The starting design is a 63-residue helical minibinder set against Kelch-like protein 10 from Araneus ventricosus.

Target sequence: MFDTSIDMSLVFDMLVEICLPMTPIFQTRCQYAVVSLNGFIYVLGGVFDDFNEIGDIERFDPSTEEWELVSSMVPMSLSEAVAMNGYIYAIGHVKGESNPIMMVQVYDSASDMWSSVSAPKLFRPEITAVAFRGHLYLIGGDVFDSAPRSAEEYDPEKDVWIPMPDLPVAHLLPRAIVLKDVLIVYEENLVHRSCGGNIPPVYWDSENRTWHIIHESSPLRMIHMYRICTITEPNIIKGIVKQNRLESKRWVKSPFA

Starting binder sequence: GKEELIEEAISLLDQIDELNGDFSAQIAVIKQNLPNVSEEKLRFIIEVLKIALEYMKEEKARQ

Structure prediction before any mutation:
Amino acid sequence: MFDTSIDMSLVFDMLVEICLPMTPIFQTRCQYAVVSLNGFIYVLGGVFDDFNEIGDIERFDPSTEEWELVSSMVPMSLSEAVAMNGYIYAIGHVKGESNPIMMVQVYDSASDMWSSVSAPKLFRPEITAVAFRGHLYLIGGDVFDSAPRSAEEYDPEKDVWIPMPDLPVAHLLPRAIVLKDVLIVYEENLVHRSCGGNIPPVYWDSENRTWHIIHESSPLRMIHMYRICTITEPNIIKGIVKQNRLESKRWVKSPFA
Amino acid sequence: GKEELIEEAISLLDQIDELNGDFSAQIAVIKQNLPNVSEEKLRFIIEVLKIALEYMKEEKARQ
Repeated sequence: MFDTSIDMSLVFDMLVEICLPMTPIFQTRCQYAVVSLNGFIYVLGGVFDDFNEIGDIERFDPSTEEWELVSSMVPMSLSEAVAMNGYIYAIGHVKGESNPIMMVQVYDSASDMWSSVSAPKLFRPEITAVAFRGHLYLIGGDVFDSAPRSAEEYDPEKDVWIPMPDLPVAHLLPRAIVLKDVLIVYEENLVHRSCGGNIPPVYWDSENRTWHIIHESSPLRMIHMYRICTITEPNIIKGIVKQNRLESKRWVKSPFA
Repeated sequence: GKEELIEEAISLLDQIDELNGDFSAQIAVIKQNLPNVSEEKLRFIIEVLKIALEYMKEEKARQ
């Protein structure tokens, strides 16, 4: 049985995003990301008028309770944004000459400056990203693969992307979380899966550089994963509540039993 | 109604902020926007806050 401790910063950033239907300064921005860093909240990415990527960054200062613009990044189609080692890493892509290319931009709040770092080797625009032990991990995101298992690791000290072994099972909508210094990857919609809702979570063994399947399907572990999904994936819970309401008219078994 | 849900959400946010000040910025933004959030979203937010508070109390007790 592993510790159920969760990175609460991710939970509260998600709650901020739920509460902000549009960004405070750019009223027409949508599809943006929310990231906390050093007690400030940043809103970045997204598009206006459905066509134009936004490079402007909005920051909330809790001492003044006001939003302000800070330095802009190069506009790009944002995939994820992650705070790590006192920086914000924004991962996305831009149109290249022949094919779209991944881009990673890094924000230094002390200097209020953006810079570019090495791009990931694989073009995977729908990645899930997480910081773990000072390295950035990109999971899944290959929209043309019906059984995506890809992962990449970034070492910011060397500015290199390090190959990772494939996940041992495919995750269609992977989510990544760090629980008590263990990187875990799980499938979004675990409780929404049919009777087979059994794509097992996996964890990363950084010493051996291997993934391990967490095979236990006990009720205690399923309850554990439900609580993780509740906290980190509000759209999963909304779907579950909606589905349970519809299915109670047909008296079907609750996915939480 | 909705006003009672907002008061409940604020109470939970205040308890969390008192227990752990690391999320004060997020809590401030959430509080500013609770009046604009639908009743369904408020019920969801309250559920998440209850679970988060429970976890944070358990974390503190284990130290």

Every structure and binding effect here is predicted by computer, not measured.

The binder's helix 2 lies across the target's helical F12, V16 and C19 and reaches its strand residues I41, F60 and W67. Helix 3 runs past the target's M8, L15, I18 and I231, with binder E54 forming a salt bridge to target R227. Edits always name binder residues, and each variant is compared with its parent, the best design so far.

## Variant 1

How would you describe the impact of Q32H and V48T on binding?

Result: Negative, in the prediction. Binder Q32 rests on target F60 and hydrogen-bonds to the backbone of E65, while histidine makes no lasting contact. Threonine still meets target L15, but brings a hydroxyl to a greasy surface. Either edit could be responsible.

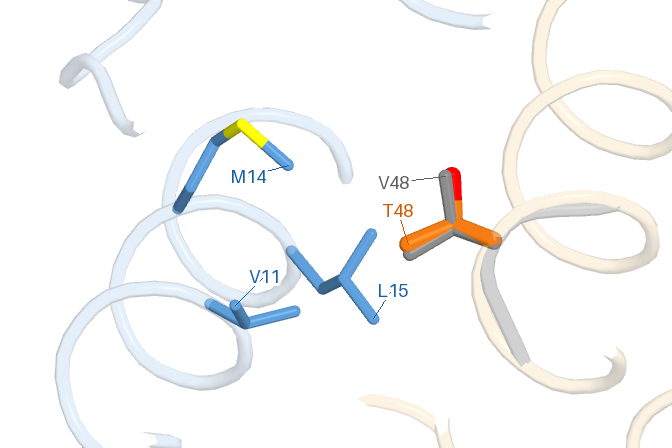
V48T near target V11, M14 and L15, overlaid on the new pose, with the old side chain gray, the new orange and target residues blue. Each close-up shows one of several predicted models, with close polar atoms joined by dashes; only those that persist from model to model count as bonds in the text.

## Variant 2

What effect do E40S, I51F and E54K have on binding?

Result: Unfavourable: predicted binding suffers. Position 40 is off the interface before and after. Position 51 loses its packing against target T230 and I231, and lysine at 54 gives up the salt bridge, as expected of a positive charge facing target R227.

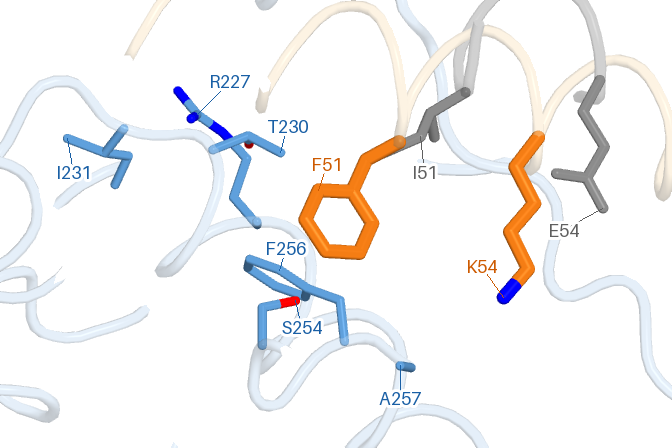
I51F and E54K near target R227, T230 and I231.

## Variant 3

Would L49F, I51V and E54R make the binder better?

Result: Probably not; it looks far worse, with no reliable pose. In the parent, binder L49 contacts target F12 and L15, and binder I51 contacts T230 and I231. Resizing both while reversing the charge opposite target R227 may unseat helix 3.

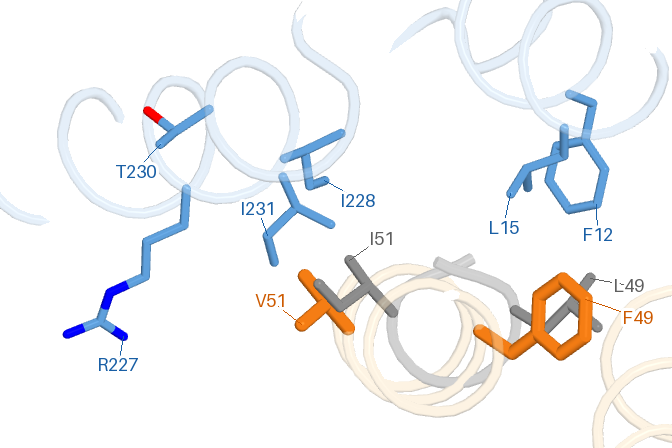
I51V and L49F near target F12, L15, T230 and I231.

## Variant 4

Would swapping the parent for the Q32E, N33V variant improve our hit?

Result: No, a large predicted setback, and the binder's placement becomes uncertain. The parent's two amides lie against target F60, E65 and C19. Glutamate may be repelled by E65, and valine suits helices poorly, but the effects cannot be separated.

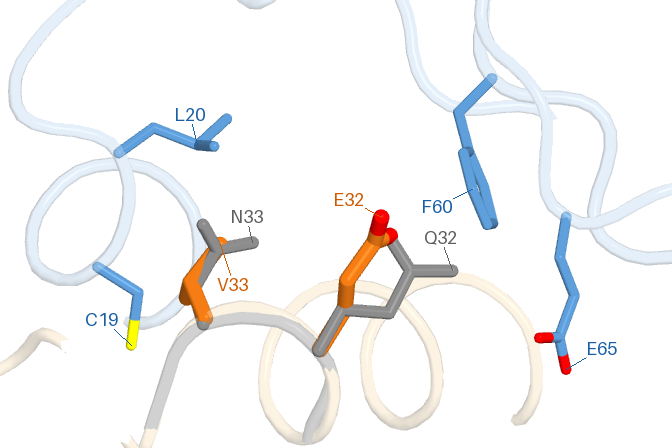
Q32E and N33V laid onto the parent's pose, near target C19, F60 and E65.

## Variant 5

Is F23M with N33M an upgrade for binding?

Result: No, it is predicted to be a steep downgrade, with no trustworthy pose. Binder F23 covers target M8, S9 and F12, and binder N33 touches C19. Methionine could plausibly sit at either site, so the old contacts leave this unexplained.

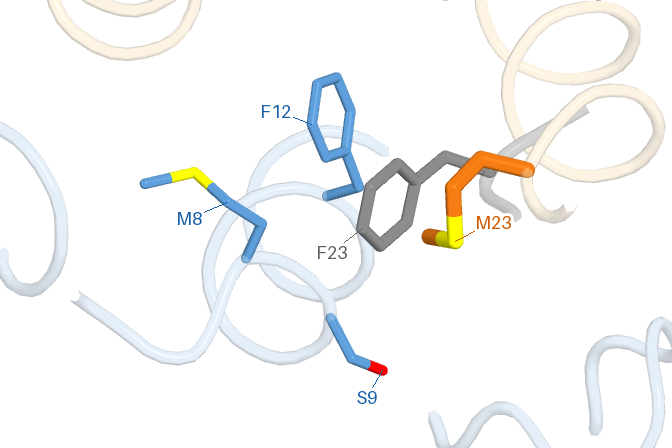
F23M laid onto the parent's pose, near target M8, S9 and F12.

## Variant 6

How would you describe the impact of A28V and Y55Q?

Result: Positive, in the prediction, and both edits carry forward. Valine keeps alanine's contact with target F60 and extends to E65, perhaps covering that surface better. Glutamine only grazes target T4, M8 and R227, where tyrosine packed broadly, and binder Q32 loses its backbone hydrogen bond. Those lost contacts are evidently dispensable here.

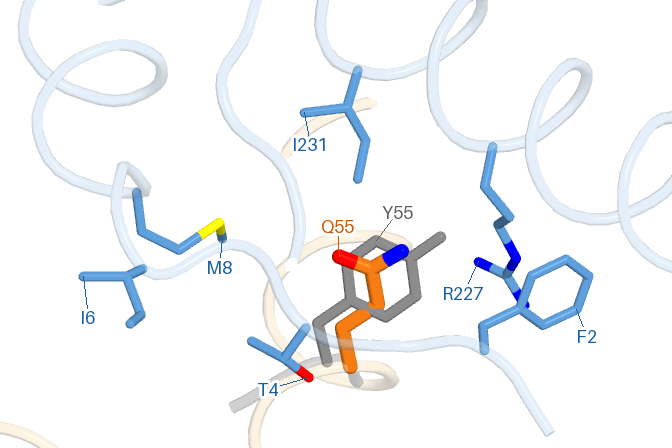
Y55Q near target T4, I6, M8, R227 and I231.

## Variant 7

How would you characterise the effect of F23V, V29I and V37Q?

Result: Favourable: predicted binding improves, and this becomes the parent. Isoleucine adds a carbon within the same hydrophobic pocket of target V16, L20, I41, F60 and W67, possibly filling it better. Glutamine adds a hydrogen bond to target C19's backbone. The smaller V23 keeps target M8 and F12 but leaves S9, which now hydrogen-bonds to binder Q26. No edit can be credited alone.

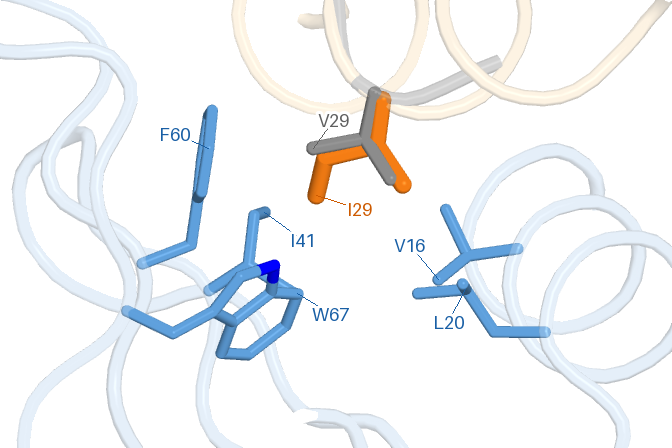
V29I among target V16, L20, I41, F60 and W67.

## Variant 8

Would V23H and E59H make the binder better?

Result: Probably not; it looks much worse. H59 gains a hydrogen bond to target T4's backbone, where glutamate only brushed past. H23 reaches target S9, but binder Q26 loses its bond there and binder I30 leaves target F12. A ring at 23 may crowd these neighbours.

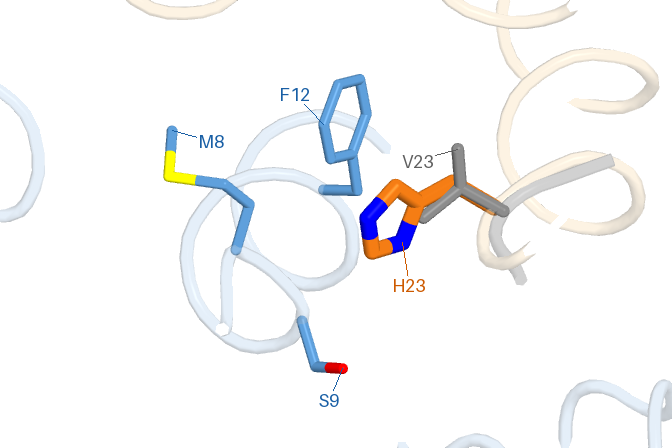
V23H near target M8, S9 and F12.

## Variant 9

Would trading the parent for the A25L, I45E variant improve our hit?

Result: No, a major computed setback, leaving no dependable pose. Binder A25 sits against target I41 and P62, where leucine may not fit. Binder I45 lightly touches target L15, I18 and C19, a nonpolar setting likely to disfavour a charge.

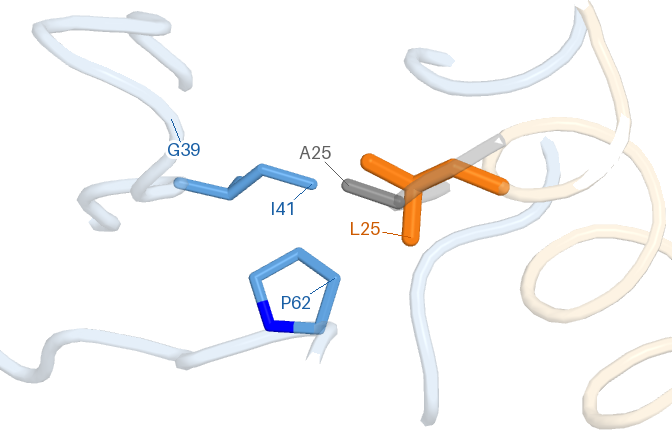
A25L near target G39, I41 and P62.

## Variant 10

Are I27M, I45V and E54T together an upgrade?

Result: No, the prediction is a sharp downgrade. Positions 27 and 45 keep their contacts, with target F12 and the L15 patch respectively. Threonine cannot replace the salt bridge to target R227, and binder Q26 loses its hydrogen bond to target S36. Both losses may contribute.

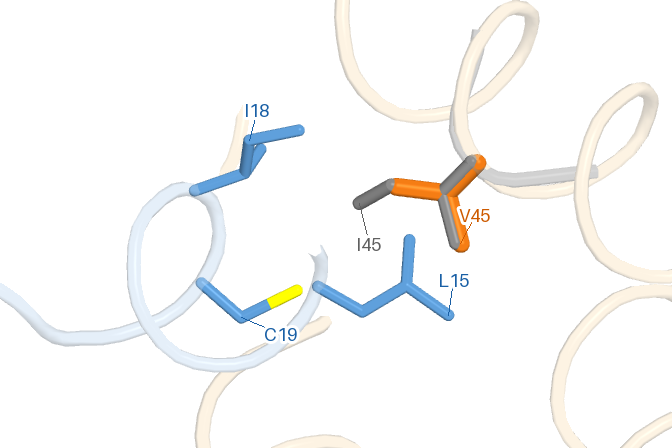
I45V near target L15, I18 and C19, with the old binder laid onto the new pose.

## Variant 11

What impact do I16V, N20S and R62L have?

Result: Strongly negative, most likely. V16 still touches target F12, S20 drops a faint contact with target M8, and position 62 stays unengaged. Binder I30 also leaves F12, but such modest changes hardly explain so large a decline.

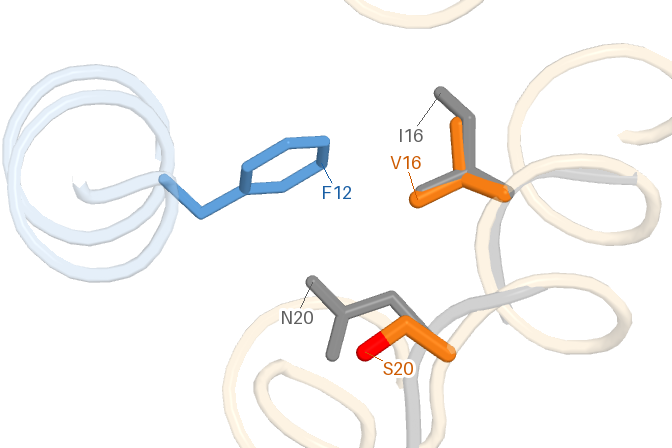
I16V and N20S near target F12, with the old binder laid onto the new pose.

## Variant 12

How would you characterise the effect of I27R, Q37E and I51F?

Result: Very unfavourable: predicted binding suffers badly and the pose is unresolved. Arginine replaces a hydrophobic contact with target F12. Glutamate lacks the amide donor that may bond to target C19's backbone. Phenylalanine, as in variant 2, may fit poorly against target I231.

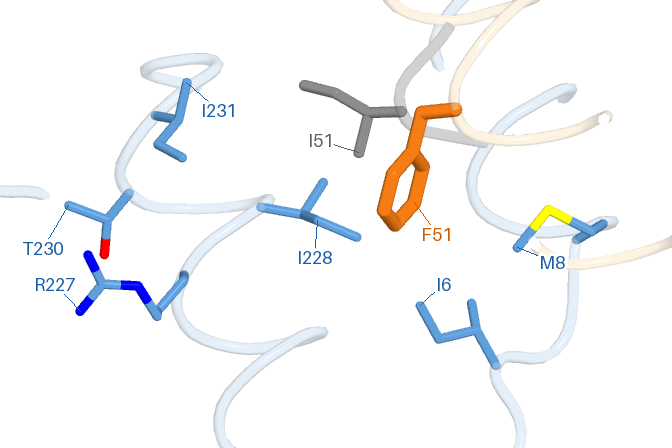
I51F near target R227, I228, T230 and I231.

## Variant 13

Would L13V and Q55M make the binder better?

Result: Probably not; it looks far worse. Methionine keeps target M8 and adds H224 and I228, while valine gives up a faint touch on target F12. Binder A52 shifts from target M8 to F12, and binder Q26 loses target S9. The added packing may come at the expense of the surrounding fit.

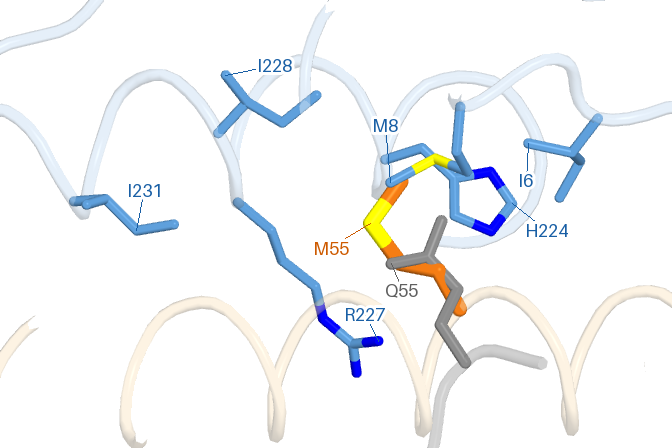
Q55M near target M8, H224 and I228.

## Variant 14

Would switching to the N33F, Q37D, A52L variant improve our hit?

Result: No, a severe predicted setback, without a credible pose. Larger side chains may be cramped where binder N33 meets target C19 and L20, and where binder A52 meets M8. Aspartate is also shorter than Q37 and cannot donate a hydrogen bond to the target backbone.

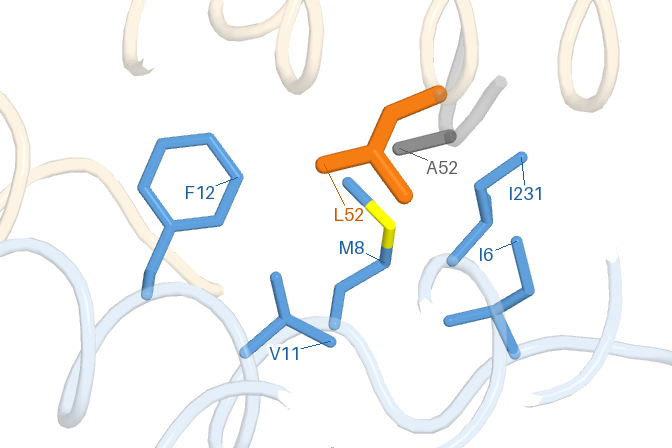
A52L near target M8, V11 and F12.

## Variant 15

Is I29K with E59S an upgrade?

Result: No, a large downgrade is predicted, and no pose is convincing. Binder E59 only skims target T4, S5 and I6, whereas binder I29 occupies the hydrophobic pocket. Burying lysine's charge there is the likelier cause.

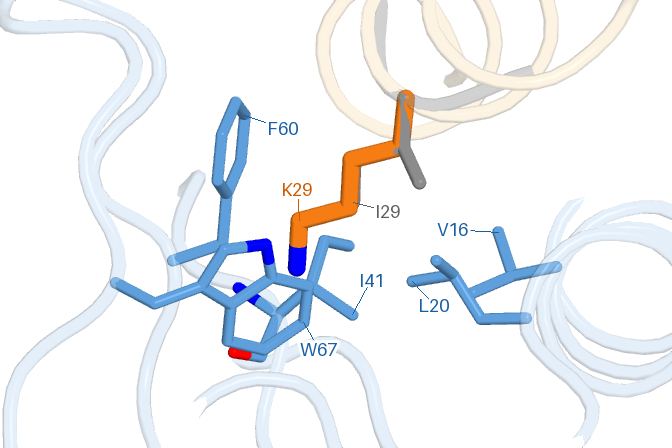
I29K laid onto the parent's pose, among target V16, L20, I41, F60 and W67.

## Variant 16

How would you describe the impact of V48N and R62F?

Result: Negative, most likely. Valine's packing on target L15 and I231 fades to a light touch with asparagine, and binder E54 loses its salt bridge. Position 62 remains off the interface. Together with variant 1, this suggests position 48 prefers a nonpolar side chain.

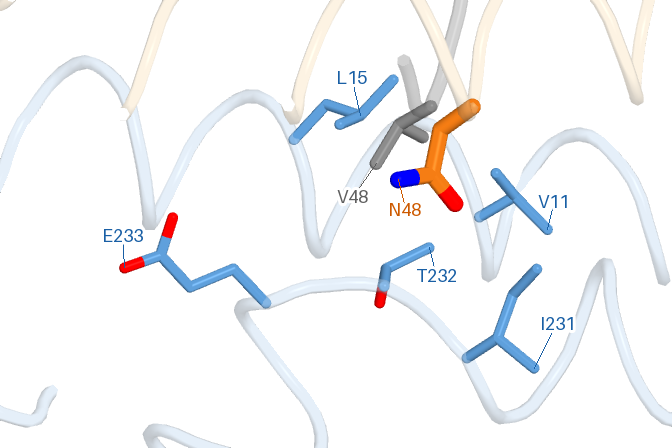
V48N near target V11, L15 and I231.

## Variant 17

What effect do Q32H and K41I have on binding?

Result: Favourable: predicted binding improves, and both edits carry forward. Histidine gives up a hydrogen bond to target E65. Isoleucine trades lysine's bond to target N244 for light contact with I18, I240 and N244, and binder Q37 now bonds to N244. Removing a charge beside nonpolar residues may help. Q32H also appeared in the poorer variant 1, so its own effect remains unclear.

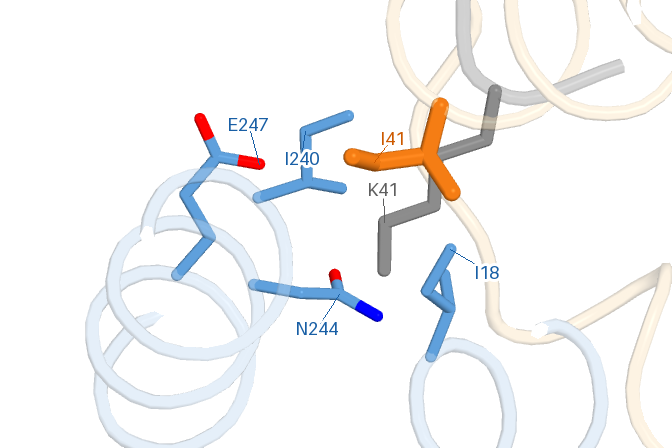
K41I near target I18, I240 and N244.

## Variant 18

Would V23Y and Q55E make the binder better?

Result: Probably not; it looks worse. Tyrosine reaches target S9, but binder Q26 loses its bond there and binder I27 and I30 leave target F12, echoing variant 8. Glutamate abandons glutamine's contacts with target S5 and M8 for I228.

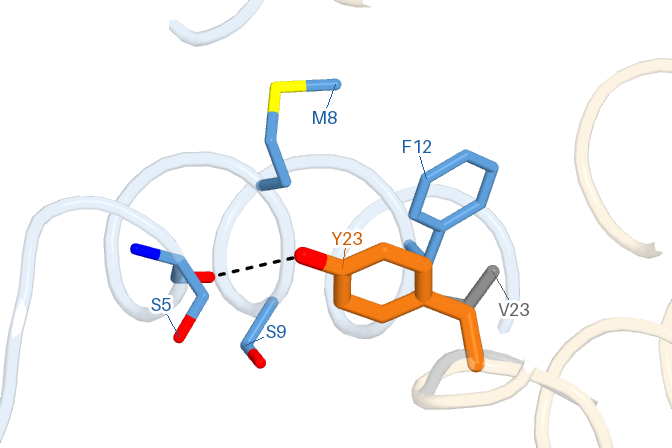
V23Y near target S5, M8, S9 and F12.

## What the target wants

The best design is variant 17, carrying F23V, A28V, V29I, Q32H, V37Q, K41I and Y55Q. It has a confidently modelled interface and is predicted to bind far better than the start.

Final binder sequence: GKEELIEEAISLLDQIDELNGDVSAQIVIIKHNLPNQSEEILRFIIEVLKIALEQMKEEKARQ

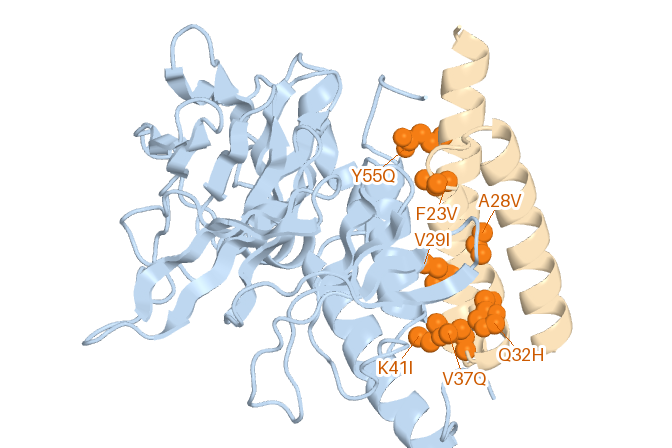
The final complex, with the target pale blue, the binder pale orange and side chains changed from the start as orange spheres.

Every variant combines edits, so preferences at single positions are inferences. The predictions favour a hydrophobic core: binder I29 in the pocket between target V16 and W67, V28 on target F60, and binder I16, V23, I27, I30 and L49 around target F12. On helix 3, nonpolar F44, V48 and I51 cover the target's L15, I18 and I231 surface.

They also favour particular polar partners: binder Q26 for target S9, D13 and S36, Q37 for the target's C19 backbone and N244, and an acidic residue at 54 for target R227. Glutamine is the preferred residue tried at binder position 55, beside target S5 and M8.

The predictions argue against rings at binder positions 23 and 51, extra bulk at 25 and 52, replacing N33, charges at 27, 29, 37 and 45, polar residues at 48, and losing the acid at 54.